# Side-chain substitutions in a minibinder against ZapE

A phenylalanine on a β-strand of the cell division protein ZapE marked the modelled binding site, where a 70-residue minibinder paired a strand of its own with the target's. All structures and binding effects described here were computed, and experiments might show otherwise.

Target sequence: MKEGNVMPLLKHYHDAIKEGAIQHDPAQLEGIKVLQDVWNGLLKPRETARVARSRGLLAVFSKRHNAVIEPVRGAYLWGGVGRGKTWLMDMFYSRLPLTEKRRMHYHHFMFFIHEELKRLAHHRSPLEALAAQLAQEVRLLCIDEFHVMDIVDAMLLHGLLDAMCKHGITLVTTSNRPPDNLYLNGLQRERFLPAIALLKKHTHVVELDNQIDYRMLKHVSQDSFLEDDDAVLVEHELEKCFAELATGAIEVGQDIDVQGRCLPTHRLSENIVWFDFKTLCETARSTRDYIELAERFDYIVLSGLHVLTEEHESAARRFLNLIDELYDRQVQFIFSTTIALDNLYQGEKLRFEFQRALSRLNEMQGDDYQSVRFA

Starting binder, the initial lead: MSEEDLYIDVGLPIRVRDRKDGRIKDALVVAVIYEIRAEDGRLFLLAAYFVVIFEDGDRQLFPSFSRRRL

Structure prediction before any mutation:
């Protein structure tokens, strides 16, 4: 680990907050602190936990293959859908300067285990042999979406976890459930309880209890949707974001000159400008205007976006052009809406373009979406 | 993309912790603040914040870490 940076995950988290990529969340912070402890433990020399290697010739007289390896205690990060479990795992795994690491989804891991057990069927203790072989290449095993649905897997996991721990493999995993709810209604579940005990023993269990939870509620009063309070809350948060990002004096309602014409702003600073949608996209503006804005500012904030019907085709085209020019120049684009992205455009002429630009963003698809969008 | 990557959008039914009493309640997303960011040569759509309405008409704003690769 570099001198002067003893908590690199915490620094990355705070930098991401400062850059506006994420917002502070105490549950996320707790998960990061646990992951930082795992990180620090994994980067320690293994000599503090090993015996057999330091006993060269004397290993002939002792059970050299029975060396006790103290594993670094791992992490069990759990929470509902949308709690940032994948983001935390991505950050931890990708940034850890350790080569002896492996990451896979739970189902792929169990498939790998079953295939390896077939190959090792001739061994007296196949699970022990598998763990020993895995430990030669892996010190850290990251498993996404840990969940147990199958009795065969459930009966296998106690022995597998035990063997991996004895060989010094650290487990970091994410799950939608606390350990006590794994395999909850499964057949012969009482035989799975020792595996739960091992998970709790060898991992720090962290609940990512943030403000987002997976759930469906069909009927909020329709009269409640017509309230300006949504706009007030959004406005206040945009004002905070603007103030945090601005590098100079903040001017309210200041006009700027773009391509020789006046363009009113809601707020303006040296590096960031905030427009209302009507001003930026519902007036006579061209691609050249958007290019100049993208060259002058690091951040562009847009509010007041509304449903774009066939009566708004020119504004819709300008909005798409704005997005294209901001992307091409890597300008950070921040916008608010009270309209579902799929419902934003209600015309016909630009349906494909909007689906690929905004509404198709709700469906994670491969890199093809991005090349088509900008080609 | 995993099922864990729930995309925050206007109209999403969701359960969130009410800041007034700490209880998890049913709510509906009624507004989102999005940010488009480039990281490591990839483009992401980040739902930076969202506003919900609870069944009693109360409104609250929450941060989000939900993002989509573009």

## 1. Y34->L and F54->K

Binder Y34, on the pairing strand, hydrogen-bonded through its backbone to target F335 and lay against F335, T337 and L341. Binder F54 had no stable contact. The variant was predicted to underperform the current lead by a wide margin. No reliable pose emerged, and the loss of the tyrosine ring could not be separated from the new charge at position 54.

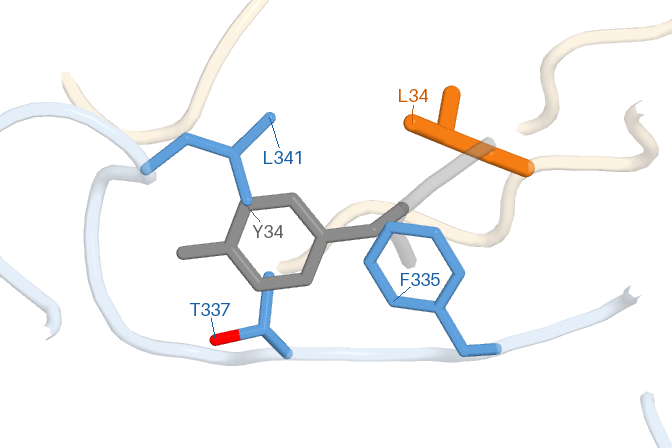
Y34->L, with the old side chain gray, the new one orange, and target F335, T337 and L341 blue. Throughout, dashed lines are the polar contacts of just the one model drawn; the text counts only contacts that most of the models share.

## 2. R17->K and V32->N

Binder R17 made no lasting contact, while V32 shared a backbone hydrogen bond with target T337. Modelled association was disfavored relative to the current lead. The pose was uncertain, but asparagine suits β-strands less than valine and may have weakened the pairing.

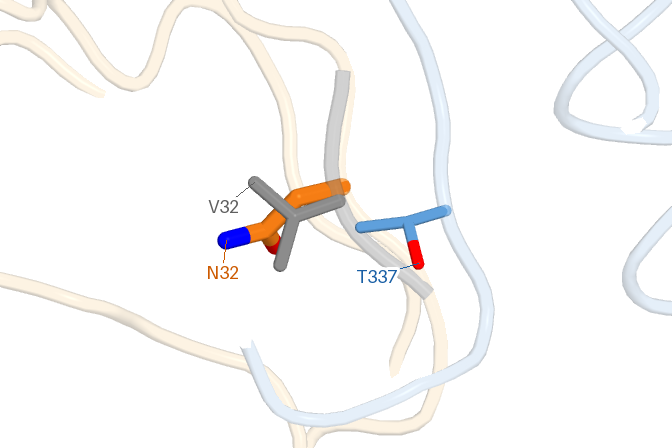
V32->N beside target T337, overlaid on the earlier pose.

## 3. V30->Y and Y34->L

On the pairing strand, binder V30 touched target D230, and Y34 touched target F335, T337 and L341. With both substitutions, the predicted complex was far less stable. The binder could not be placed reliably. A second large loss involving Y34->L cast suspicion on that substitution, although it was never tested alone.

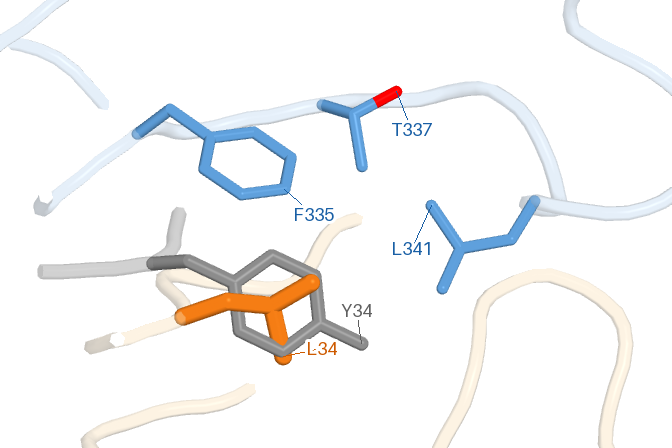
Y34->L with target F335, T337 and L341.

## 4. Y7->F, I53->V and F65->S

Binder Y7, in the first helix, contacted target M364, I53 grazed target F225, and F65 had no consistent partner. Together, the substitutions tightened predicted binding, and the variant became the current lead. In a shifted pose, F7 met target L341 and V53 settled against F225, while S65 remained unengaged. Better nonpolar fit may have contributed.

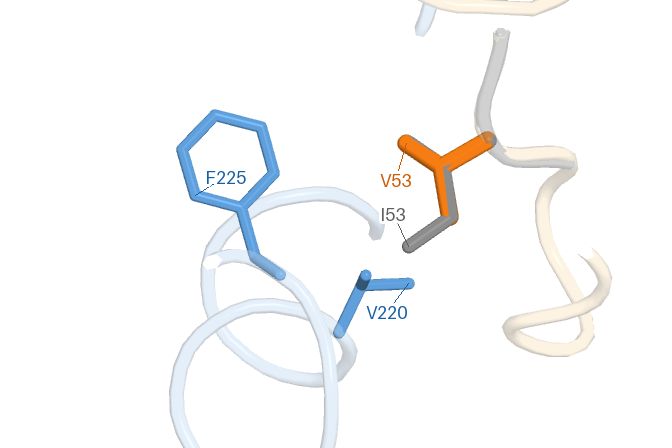
I53->V near target V220 and F225, with the old binder overlaid on the new pose.

## 5. E3->P and D9->I

Binder E3, in the first helix, lacked stable contacts. Loop residue D9 touched target A340 and L341, hydrogen-bonding to the latter's backbone. The variant was predicted to outbind the current lead and replaced it.

P3 rested on target Y369, a common pairing of proline with an aromatic ring, whereas I9 disengaged. As the pose shifted, binder L12, P13 and G41 reached target G80, I212 and Q330, respectively. These gains perhaps outweighed contacts lost elsewhere, including that of binder L45 with target F335.

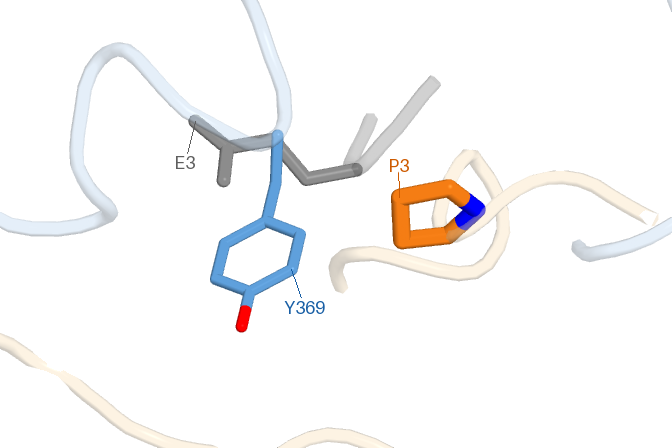
E3->P beside target Y369, with the old binder overlaid on the new pose.

## 6. D5->A and V10->F

Binder D5 had no steady partner, and loop residue V10 lay against target T338 and I339. Computed association was about on par with the current lead, which was retained. F10 kept the same partners in a shifted pose, suggesting room for a larger side chain without clear benefit.

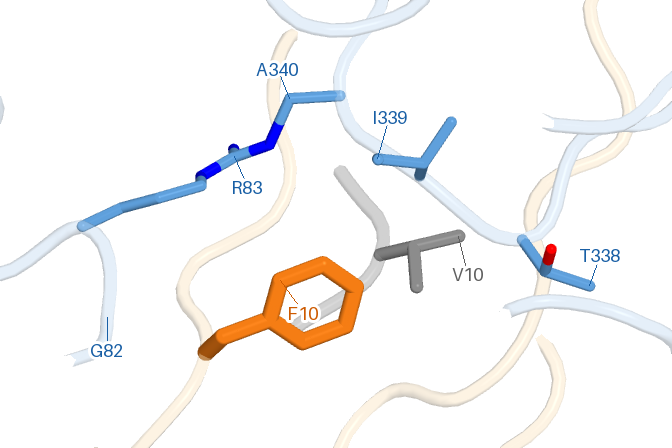
V10->F near target T338 and I339, with the old binder overlaid on the new pose.

## 7. L45->Q and V53->W

In the binder's third strand, L45 contacted target L361, M364 and Q365, and V53 contacted target H219. With these substitutions, the complex was expected to be much less stable. No dependable pose was obtained. Glutamine may have suited the largely nonpolar patch poorly, or tryptophan may have been too bulky.

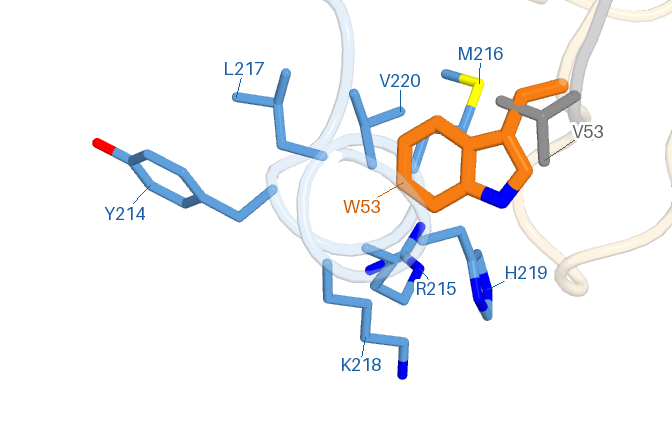
V53->W beside target Y214 through V220, overlaid on the earlier pose.

## 8. V53->I and S65->F

Binder V53 touched target H219, while S65, in the second helix, had no regular contact. Restoring both starting residues greatly loosened predicted binding. I53 only brushed target V220, F65 stayed unengaged, and binder G57 lost its backbone hydrogen bond to H219. The extra methyl group possibly displaced this region, though an indirect effect of F65 could not be excluded.

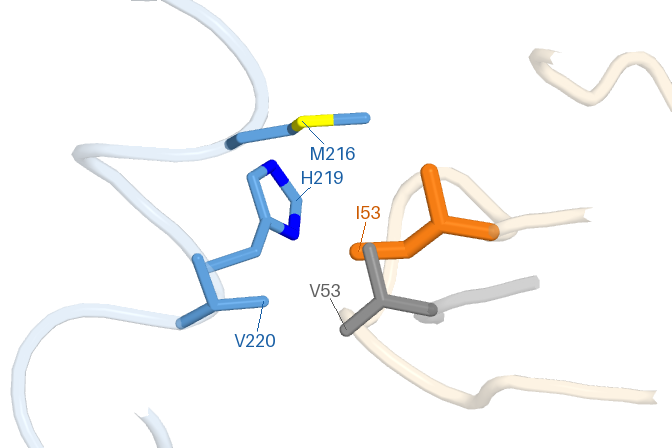
V53->I with target M216, H219 and V220.

## 9. R42->Q and R59->K

Binder R42 grazed target Q330 and D367. R59, in the fourth strand, formed a salt bridge with target D230, touched E227 and D229, and hydrogen-bonded to the H219 backbone. The variant was predicted to fall far short of the current lead. In a different pose, Q42 had no stable contact, and K59 kept the salt bridge and touched target L233 but lost H219. Lysine probably could not span as many partners as arginine's broad guanidinium group.

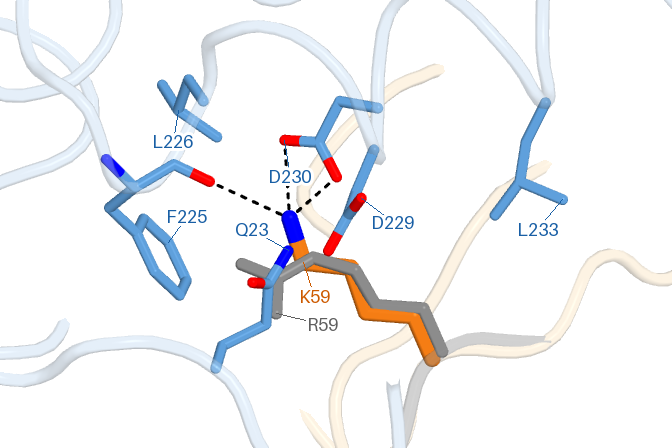
R59->K near target D229, D230 and L233, with the old binder overlaid on the new pose.

## 10. L6->P and R59->K

Binder L6 rested on target Y369, and R59 linked target H219 and D230. Association was computed to be less favorable than for the current lead. P6 merely skimmed target R83, and K59 again kept the salt bridge without the H219 hydrogen bond. Either loss could have mattered, and proline may also have distorted the first helix.

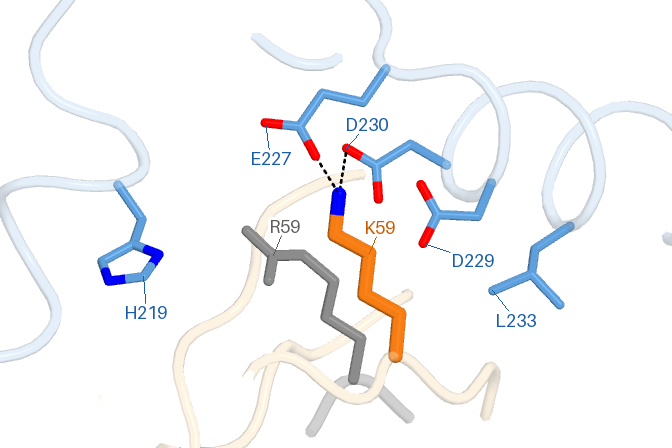
R59->K with target H219, E227, D229, D230 and L233.

## 11. D5->E, I9->P and I36->K

Binder D5 and I9 lacked steady contacts, whereas I36 paired its backbone with target F333 and lay against F333 and F335. With all three substitutions, the modelled complex was far less stable. The binder adopted another pose, with E5 grazing target G82 through G84, P9 on target Q365 and K36 on target L245. A charge beside the phenylalanines plausibly disrupted this end of the strand pairing.

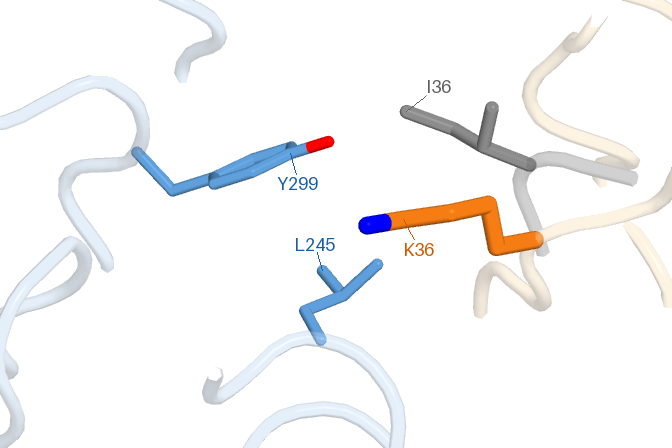
I36->K near target L245 and Y299, with the old binder overlaid on the new pose.

## 12. L6->F and Y34->F

Binder L6 contacted target Y369, and Y34 contacted target F335, T337 and L341. The substitutions sharply weakened predicted binding relative to the current lead. F34 preserved the tyrosine's contacts, but F6 left Y369 and only brushed target E145 and Q365. This pointed toward position 6, without ruling out a role for the missing hydroxyl.

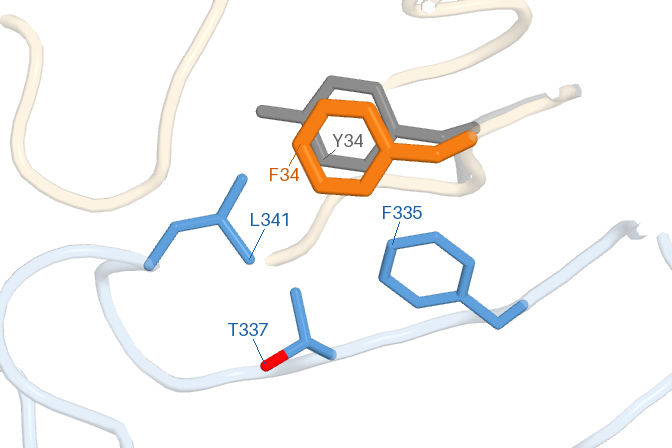
Y34->F with target F335, T337 and L341.

## 13. L6->W and V51->L

Binder L6 lay on target Y369, and V51, in the third strand, on target L233. The variant was predicted to underperform the current lead severely. W6 scarcely reached target Q365, while L51 kept L233 and added target D230. The pose shifted, and binder E55 lost its salt bridge with target R215. An aromatic side chain again appeared to fit position 6 poorly.

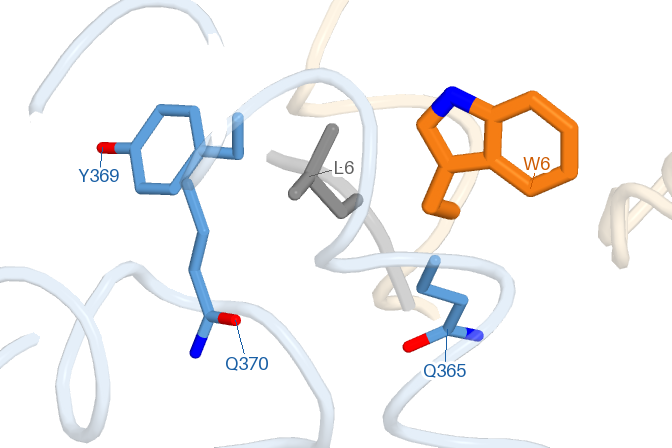
L6->W with target Q365, Y369 and Q370.

## 14. R15->K and L43->Q

Binder R15, in the first strand, sat near the like-charged target R83, and L43 contacted target Y327, Q330 and M364. Predicted association was favored over the current lead, and both substitutions were kept. K15 now touched R83 despite their shared charge, and Q43 retained all of leucine's partners. Glutamine may have suited this partly polar patch, but the contacts did not clearly explain the gain.

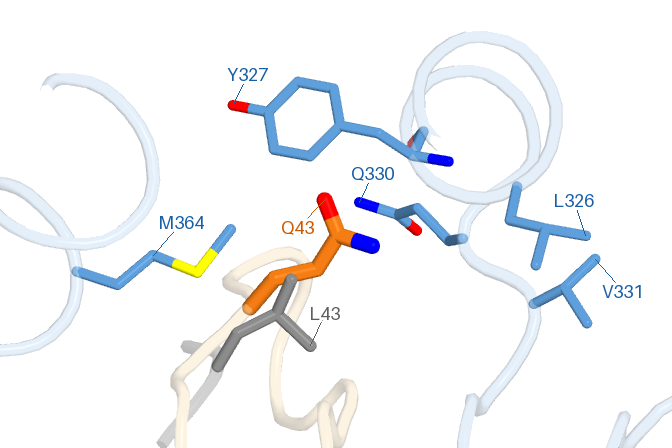
L43->Q with target Y327, Q330 and M364.

## The best design and what the predictions favored

The best design carried E3->P, Y7->F, D9->I, R15->K, L43->Q, I53->V and F65->S. It was predicted to bind far better than the starting binder, with a confidently modelled interface.

Final binder: MSPEDLFIIVGLPIKVRDRKDGRIKDALVVAVIYEIRAEDGRQFLLAAYFVVVFEDGDRQLFPSSSRRRL

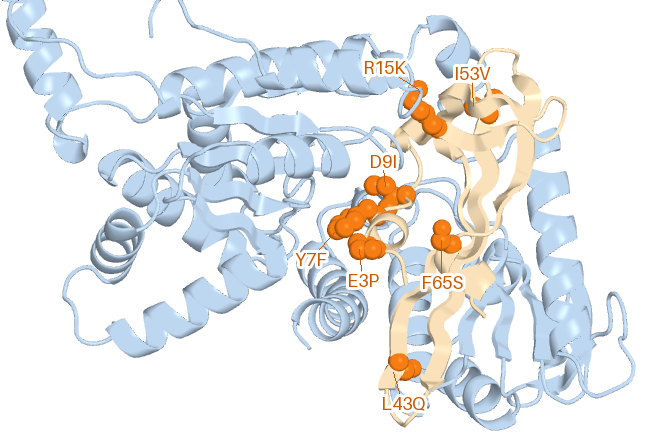
The final complex, with the target pale blue, the binder pale orange, and side chains changed from the start as orange spheres.

The predictions favored a binder strand paired with target F333, F335 and T337, using a nonpolar I36, an aromatic Y34 and a strand-forming V32. Alongside it, the largely nonpolar binder residues I33, Y49, V51 and L61 covered the target helix from L233 to C241. Around this core, the preferred designs had leucine at position 6 against target Y369, a compact valine at 53 against target H219, and arginine at 59 linking target H219 and D230. They kept leucine at 45 near target L361 and accommodated glutamine at 43.

The predictions argued against proline or aromatics at binder position 6, asparagine at 32, leucine at 34, lysine at 36 or 59, glutamine at 45, and larger side chains at 53. Because every step combined substitutions, each of these single-position preferences remained an inference.